Q: A glutamate on one helix of the target, a DUF7674 family protein from Lysobacter, faces a cluster of lysine and serine side chains from a designed nanobody.

The target sequence is MNYDQAAMELASRVRRRFPEEASRTDLWLEERGSADLPQSGYLWIEAFAGRVTDAVRDRRSANVIELTGFFAVEYREGSAAVQHIIDVAFAENILFGIDADARRWAWPHIATAIRQLYAGIWGVPRP

The starting nanobody is QVQLQESGGGLVQPGGSLRLSCAASGTIIRFSKLGWYRQAPGKERELVASIKWDGDAGYAESVEGRFTISRDNVKNTLYLQMNSLKPEDTAMYYCRDKYRNSWGQGTQVTVSS

Computed backbone of the complex, before any changes:
Amino acid sequence: MNYDQAAMELASRVRRRFPEEASRTDLWLEERGSADLPQSGYLWIEAFAGRVTDAVRDRRSANVIELTGFFAVEYREGSAAVQHIIDVAFAENILFGIDADARRWAWPHIATAIRQLYAGIWGVPRP
Amino acid sequence: QVQLQESGGGLVQPGGSLRLSCAASGTIIRFSKLGWYRQAPGKERELVASIKWDGDAGYAESVEGRFTISRDNVKNTLYLQMNSLKPEDTAMYYCRDKYRNSWGQGTQVTVSS
């Protein structure tokens, strides 16, 4: 199974769907010294999950719904490789490092398939 | 091809400490997402600790405050420092490269009551 190729292809689909969020992700990676990082779809998708985290911090429910909804569709329709990538790079990271109140607020706005993946890793968010 | 070799397991008394190591080759751990998992007899494998490429770490609730995941990017080695060990920590411990979905062979940790 070629996880690297699947991750790069998924990242390309994400860039086409969310060009503004993708540009912010690219800038974030550049500011963190990404010039010495290998080309990696996994790293890019993990960094992109931060756009959901940003939306949660800002209480932007429409963005949370839209971003997680896209990945939920990709998960449902994707190969085993795509499903794996969404699990470990995206779903695991969308609420990383944010406080309990923000996680509780976000939970109903996250697409169901993504909530299920997150809960399988970290449990349902609780205070 | 990714190869992960765990070491550092053993028999320890409750309250003791162990440090697990996972030597990696065929992958550059600085650019990956690594994790420690464990499996007790009759139970499913569970995530213990995870570390992102940028160094941020996450822990299962059952080990938070007692275990510390870390890495040495020069030696390409992942570590798990386990303190205040309890009998329920008894398990086979596995290192995983999550992006490559590659597993080590495991190292046994036994905490005798």
């Amino acid at each position: 199974m070629n996880y690297d190729q699947a991750a790069m292809e998924l990242a390309s689909r994400v860039r086409r769907r969310f060009p503004e969020e993708a540009s912010r992700t690219d800038l974030w990676l550049e500011e963190r010294g990404s010039a010495d990082l290998p080309q990696s779809g996994y790293l890019w998708i993990e960094a992109f999950a931060g756009r959901v985290t940003d939306a949660v911090r800002d209480r932007r429910s429409a963005n949370v719904i839209e971003l997680t909804g896209f990945f939920a569709v990709e998960y449902r329709e994707g190969s085993a490789a795509v499903q794996h990538i969404i699990d470990v790079a995206f779903a695991e990271n969308i609420l990383f490092g944010i406080d309990a109140d923000a996680r509780r607020w976000a939970w109903p706005h996250i697409a169901t398939a993504i909530r299920q993946l997150y809960a399988g890793i970290w449990g349902v968010p609780r205070p | 091809q990714v190869q992960l070799q765990e070491s550092g397991g053993g028999l320890v008394q409750p309250g003791g400490s162990l440090r697990l190591s996972c030597a990696a080759s065929g992958t550059i751990i600085r650019f990956s997402k690594l994790g420690w998992y464990r499996q007790a007899p009759g139970k499913e494998r569970e995530l213990v600790a995870s570390i992102k490429w940028d160094g941020d770490a996450g822990y299962a609730e059952s080990v938070e405050g007692r275990f510390t995941i870390s890495r040495d990017n020069v030696k390409n080695t992942l570590y798990l420092q386990m303190n205040s060990l309890k009998p329920e920590d008894t398990a086979m411990y596995y290192c995983r490269d999550k992006y490559r979905n590659s597993w080590g062979q495991g190292t046994q940790v036994t905490v005798s009551s």

How do they meet?

A: That glutamate is target E92, met by binder K33, S50 and K98. Elsewhere, binder W53 in CDR2 rests against target W28, L29, L37 and L43, while CDR3 reaches target Y3, D4, Y42 and V88. Numbering runs sequentially along each chain, not by an antibody scheme. All structures and effects on binding here come from computation rather than measurement.

Q: Binder K33 in CDR1 makes a salt bridge with target E92 and a hydrogen bond to N93. What does K33G do?

A: Predicted affinity increases, and this mutant becomes the working design. Glycine has no lasting contact, but binder W53 gains target R32, and binder K98 hydrogen-bonds to the backbone of target V88. The lysine may have cost more in crowding than its bonds repaid.

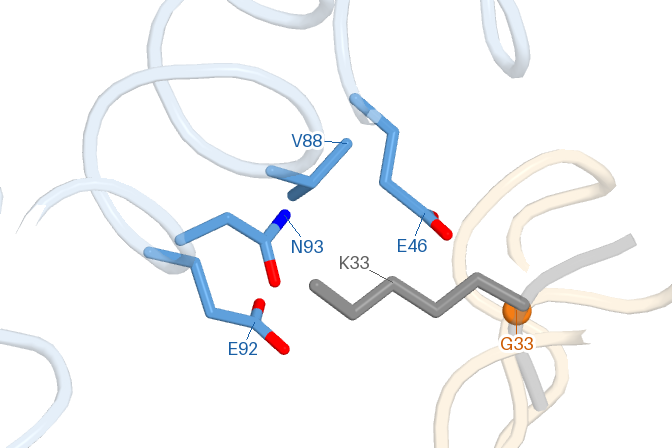
K33G near target E92 and N93, with the old side chain gray, the new residue orange and target residues blue. The close-ups each come from a single predicted structure, whose polar contacts are dashed; the discussion ignores those that don't recur across predictions.

Q: Binder F31, also in CDR1, lies against target D36, L37 and P38. How does F31I fare?

A: It ranks about the same, so F31 stays. Isoleucine touches target L37, P38 and L43, and binder I28 picks up target P38. This patch seems to accept a branched hydrophobic side chain as readily as a ring.

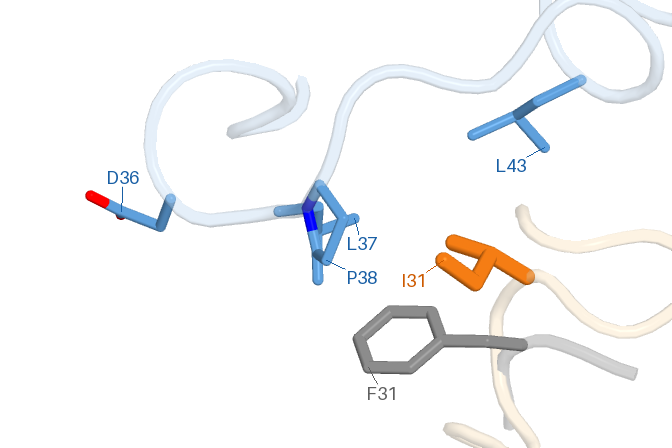
F31I beside target D36, L37, P38 and L43.

Q: In CDR3, binder K98 pairs with target E92, rests on V88 and bonds to its backbone, while its own backbone bonds to target H84. What about K98H?

A: Predicted affinity falls. Histidine keeps target H84 and V88 and touches Y42, but the salt bridge goes, as does the bond from binder Y99 to target E46. Shorter and mostly uncharged, histidine is probably a poor partner for E92.

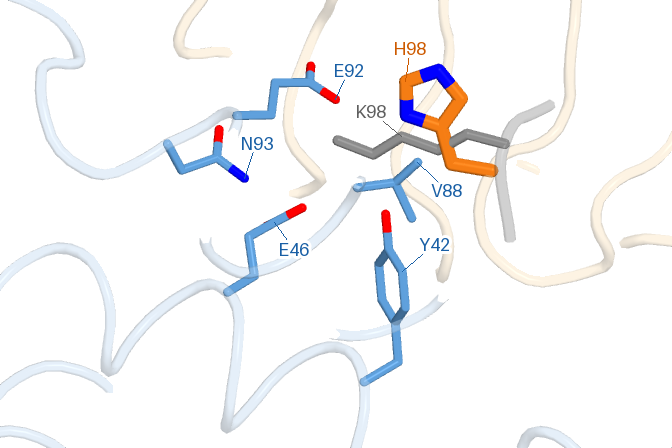
K98H among target Y42, V88 and E92.

Q: Binder D54 in CDR2 touches target W28. What happens with D54L?

A: The mutant ranks worse. Leucine contacts target W28 and R32, while binder W53 loses those same partners. The swap may simply displace a neighbor better suited to that surface.

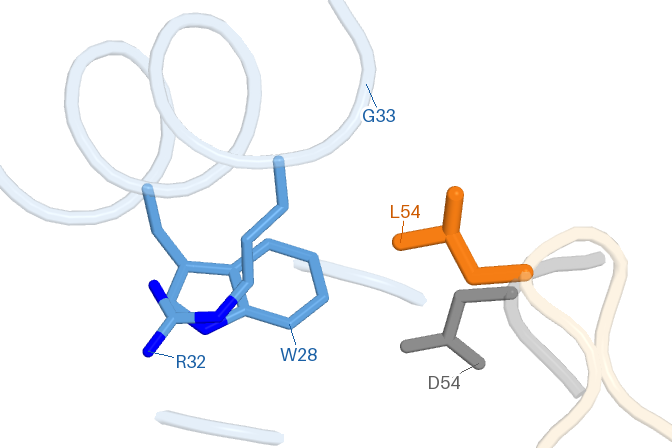
D54L next to target W28, R32 and G33.

Q: Binder Y99 in CDR3 sits against target Y42, V88 and A89 and hydrogen-bonds to E46. And Y99R?

A: Predicted affinity rises sharply, and R99 joins the working design. Arginine stays against target Y42 and forms a salt bridge with D4. Binder K98 also gains target Y42, and binder N101 bonds to target Y3. A long cation likely suits this spot because it can lie along the ring and still reach the acid.

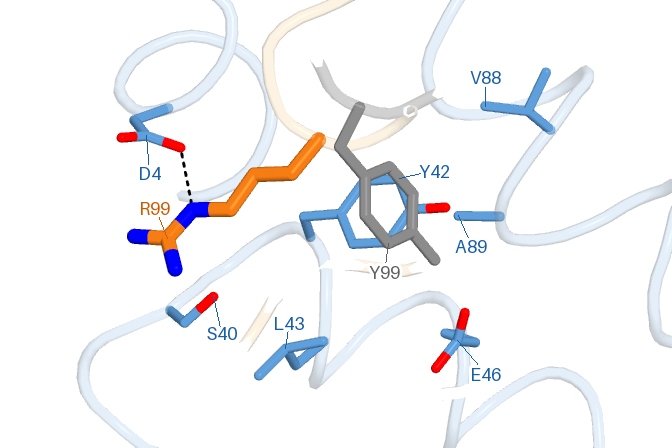
Y99R with target D4, Y42, E46 and V88.

Q: Binder R30 in CDR1 has no persistent partner on the target. Does R30S matter?

A: Predicted affinity is essentially unchanged, and R30 remains. Serine finds no partner either, which probably explains the indifference.

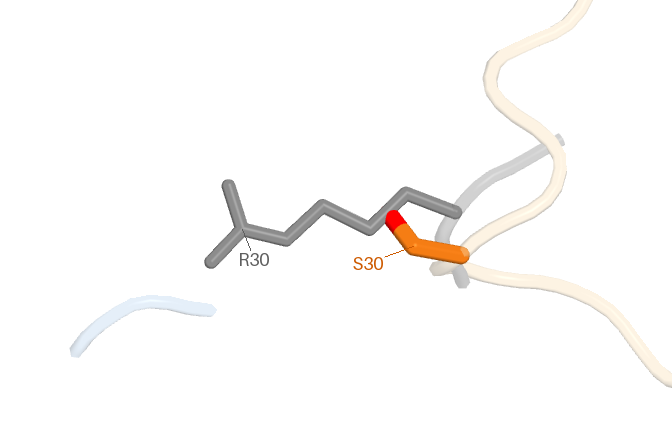
R30S, with no target residue near enough to draw.

Q: Binder R96 in CDR3 only grazes target H84 and V88. What follows from R96G?

A: A large decrease in predicted affinity. Glycine holds no contact and the nanobody shifts, separating binder S50 from target E92 and binder W53 from target L43. The arginine's faint contacts don't explain so much damage. It may support the shape of CDR3, which a flexible glycine could loosen.

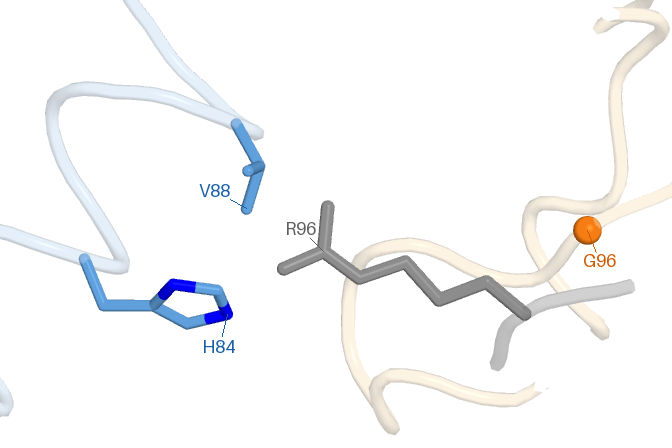
R96G near target H84 and V88.

Q: Binder F31 now rests on target L37 and L43. What if F31Y adds a hydroxyl?

A: The ranking holds about level, so the swap is left out. Tyrosine touches target L37 and P38, and binder R100 gains a salt bridge with target D4. The hydroxyl makes no hydrogen bond to the target, so it seems to add little.

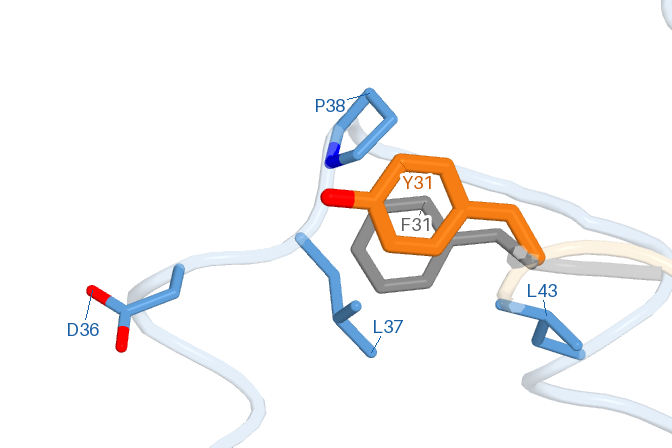
F31Y beside target L37, P38 and L43.

Q: Binder G33 skims target Y42 and E46, and binder R100 in CDR3 skims target Y3. How do G33F and R100L do together?

A: The pair ranks worse. Phenylalanine presses against target Y42, L43 and E46, leucine hardly reaches Y3 and D4, and binder K98 loses target Y42. Crowding at binder position 33 is plausible, but the two swaps' effects can't be separated.

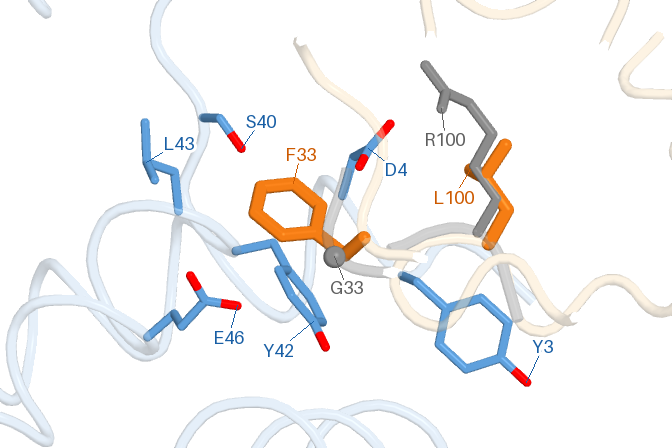
G33F and R100L with target Y3, D4, Y42, L43 and E46.

Q: Binder K52 in CDR2 lies along target E46, N93 and F96, while binder K98 engages target Y42, H84, V88 and E92. What about K52N with K98Y?

A: Predicted affinity falls steeply. The nanobody can't be placed reliably, so there are no new contacts to describe. Removing two positive charges beside target glutamates may be the cause, though neither swap can be blamed alone.

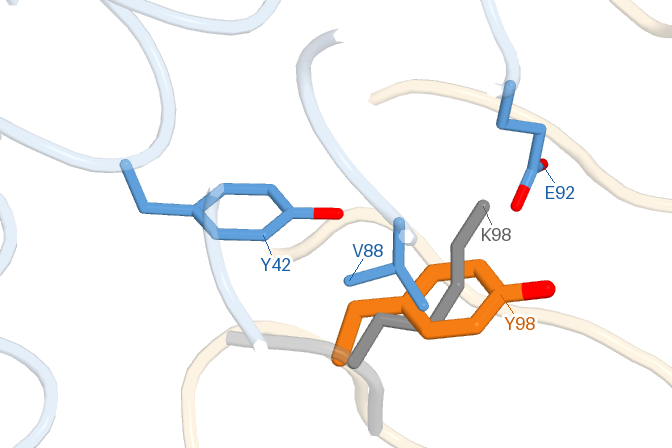
K98Y laid onto the earlier design's pose, near target Y42, V88 and E92.

Q: Back at binder F31, on target L37 and L43, what does F31M give?

A: No real change in rank, and the working design stands. Methionine covers the same leucines, so a flexible hydrophobic chain apparently does the ring's job.

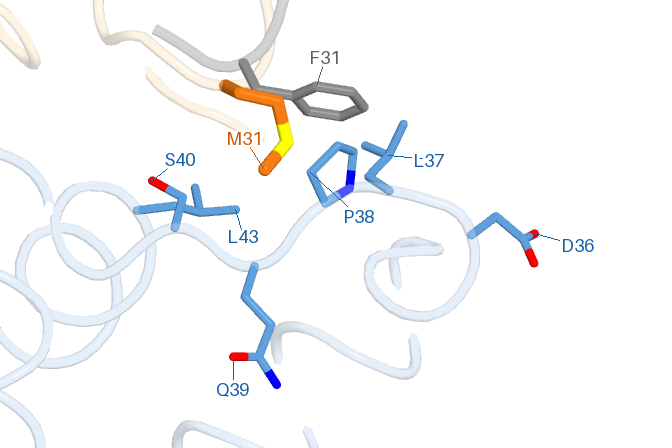
F31M alongside target L37, P38, S40 and L43.

Q: Binder G33 is just within reach of target Y42 and E46. How does G33E compare?

A: It ranks far worse. Glutamate pushes against target Y42, L43 and E46, putting like charges together, and binder K98 again loses target Y42. Mutants with lysine, phenylalanine or glutamate here all trail their glycine counterparts, suggesting that space is tight, with repulsion an added cost for the acid.

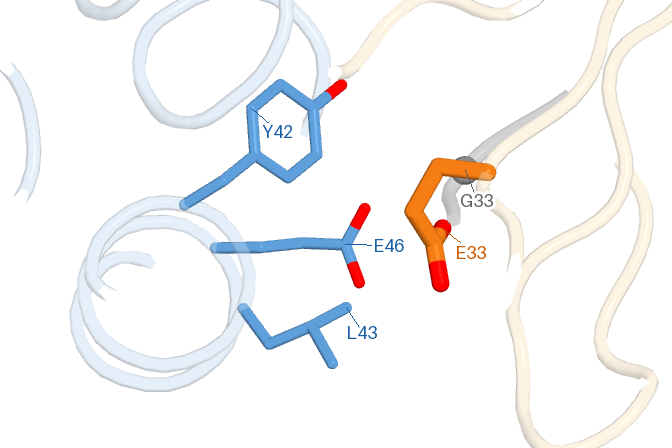
G33E facing target Y42, L43 and E46.

Q: Binder F31 contacts target L37 and L43, and binder G58 in CDR2 brushes target F96 and W122. What comes of F31I plus G58A?

A: Predicted affinity increases, and both swaps enter the working design. Isoleucine fits against target L37, P38, S40 and L43, with its backbone bonding to S40. Alanine's methyl meets target F96 and W122, and binder I28, R30 and W53 also gain contacts. F31I alone was neutral, which hints at a role for A58, but that was in an earlier design, so the credit belongs to the pair.

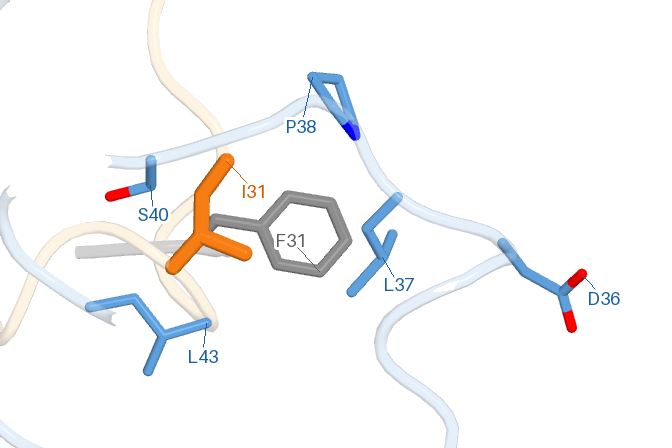
F31I with target L37, P38, S40 and L43.

Q: Binder K98 still lies on target Y42 and V88, bonds to H84 and pairs with E92. What does K98R do?

A: There is a large fall in predicted affinity. Arginine keeps all those partners and adds a hydrogen bond to target Y42, so the local contacts don't explain it. CDR1 contacts rearrange, with binder I31 losing target L37; perhaps the broader charged tip disturbs the overall fit.

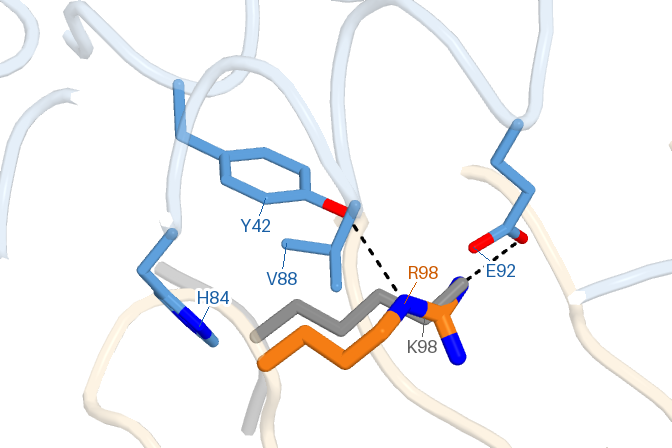
K98R among target Y42, H84, V88 and E92.

Q: Binder R100 now has a salt bridge with target D4. What if R100E reverses the charge?

A: Predicted affinity stays about where it is, and R100 is retained. Glutamate makes only glancing contact with target Y3 and D4, while binder R99 settles against that aspartate. R99 may be all the partner it needs.

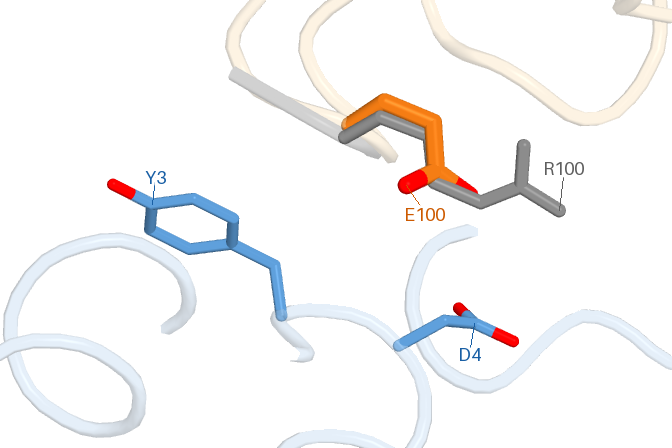
R100E near target Y3 and D4.

Q: And K98F, replacing the binder lysine that meets target Y42, H84, V88 and E92?

A: This mutant ranks far worse, and its position on the target is too uncertain to read contacts from. A rigid, uncharged ring presumably can't replace a slender chain that crosses hydrophobic surface and ends at an acid.

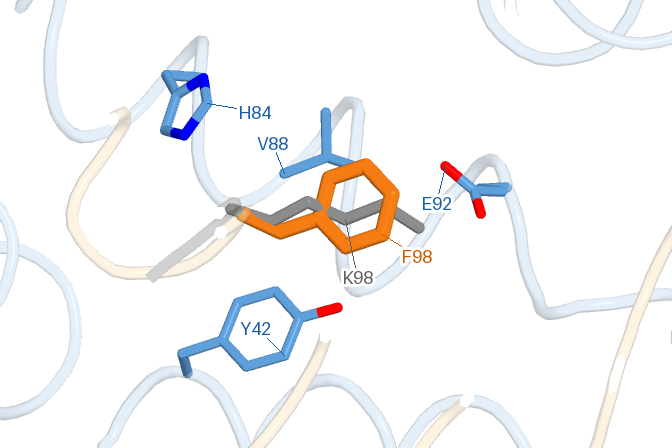
K98F laid onto the earlier design's pose, with target Y42, H84, V88 and E92.

Q: Binder S32 in CDR1 lightly touches target Y42, and binder S50 in CDR2 hydrogen-bonds to target E92. How do S32T and S50D fare together?

A: Predicted affinity decreases. Threonine is just as marginal against target Y42, while aspartate trades the hydrogen bond for a negative charge beside E92. That repulsion is a likely contributor, although no mutant isolates it.

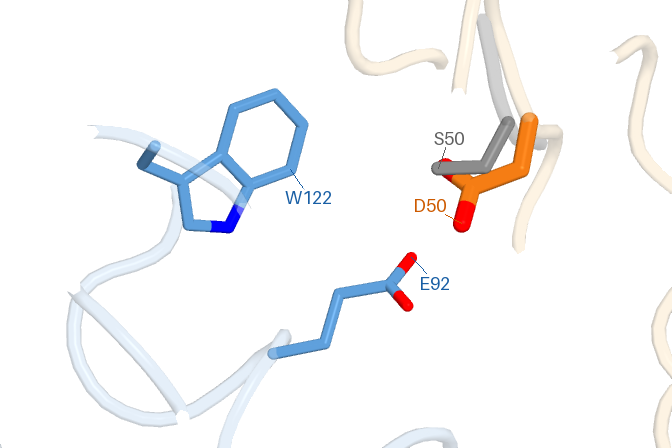
S50D beside target E92 and W122.

Q: Which design comes out best overall?

A: The working design carrying F31I, K33G, G58A and Y99R. It ranks far better than the start, and its interface is predicted with confidence.

Its sequence is QVQLQESGGGLVQPGGSLRLSCAASGTIIRISGLGWYRQAPGKERELVASIKWDGDAAYAESVEGRFTISRDNVKNTLYLQMNSLKPEDTAMYYCRDKRRNSWGQGTQVTVSS

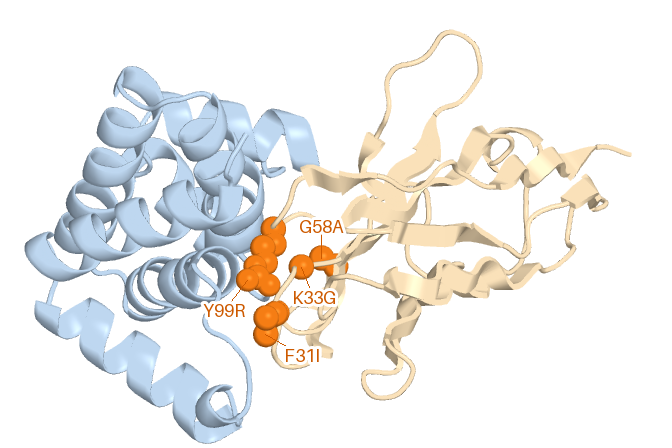
The whole final complex, with the target pale blue, the binder pale orange and side chains that differ from the start as orange spheres.

Q: So what does this target want from a binder?

A: The predictions favor well-placed positive charges against its acids. Binder position 98 prefers lysine, lying across target Y42 and V88 to reach E92, and even arginine is a poor substitute. At binder position 99, arginine gives the largest predicted gain, linking target Y42 and D4. Binder R96 is worth keeping, probably for loop support, and binder S50 offers target E92 a neutral hydrogen-bond donor.

Hydrophobic contacts surround those charges. Binder W53 covers the patch formed by target W28, L29, L37 and L43. Binder position 31 accepts isoleucine, phenylalanine, methionine or tyrosine, with isoleucine favored alongside an alanine at 58 that faces target F96 and W122. Binder positions 30 and 100 tolerate serine and glutamate, respectively.

The predictions disfavor bulk at binder position 33, where glycine does best, new acids beside target E46 or E92, rings at binder position 98, and a leucine at 54 that competes with W53. An extra contact, even a salt bridge, is not expected to help if it unsettles its neighbors.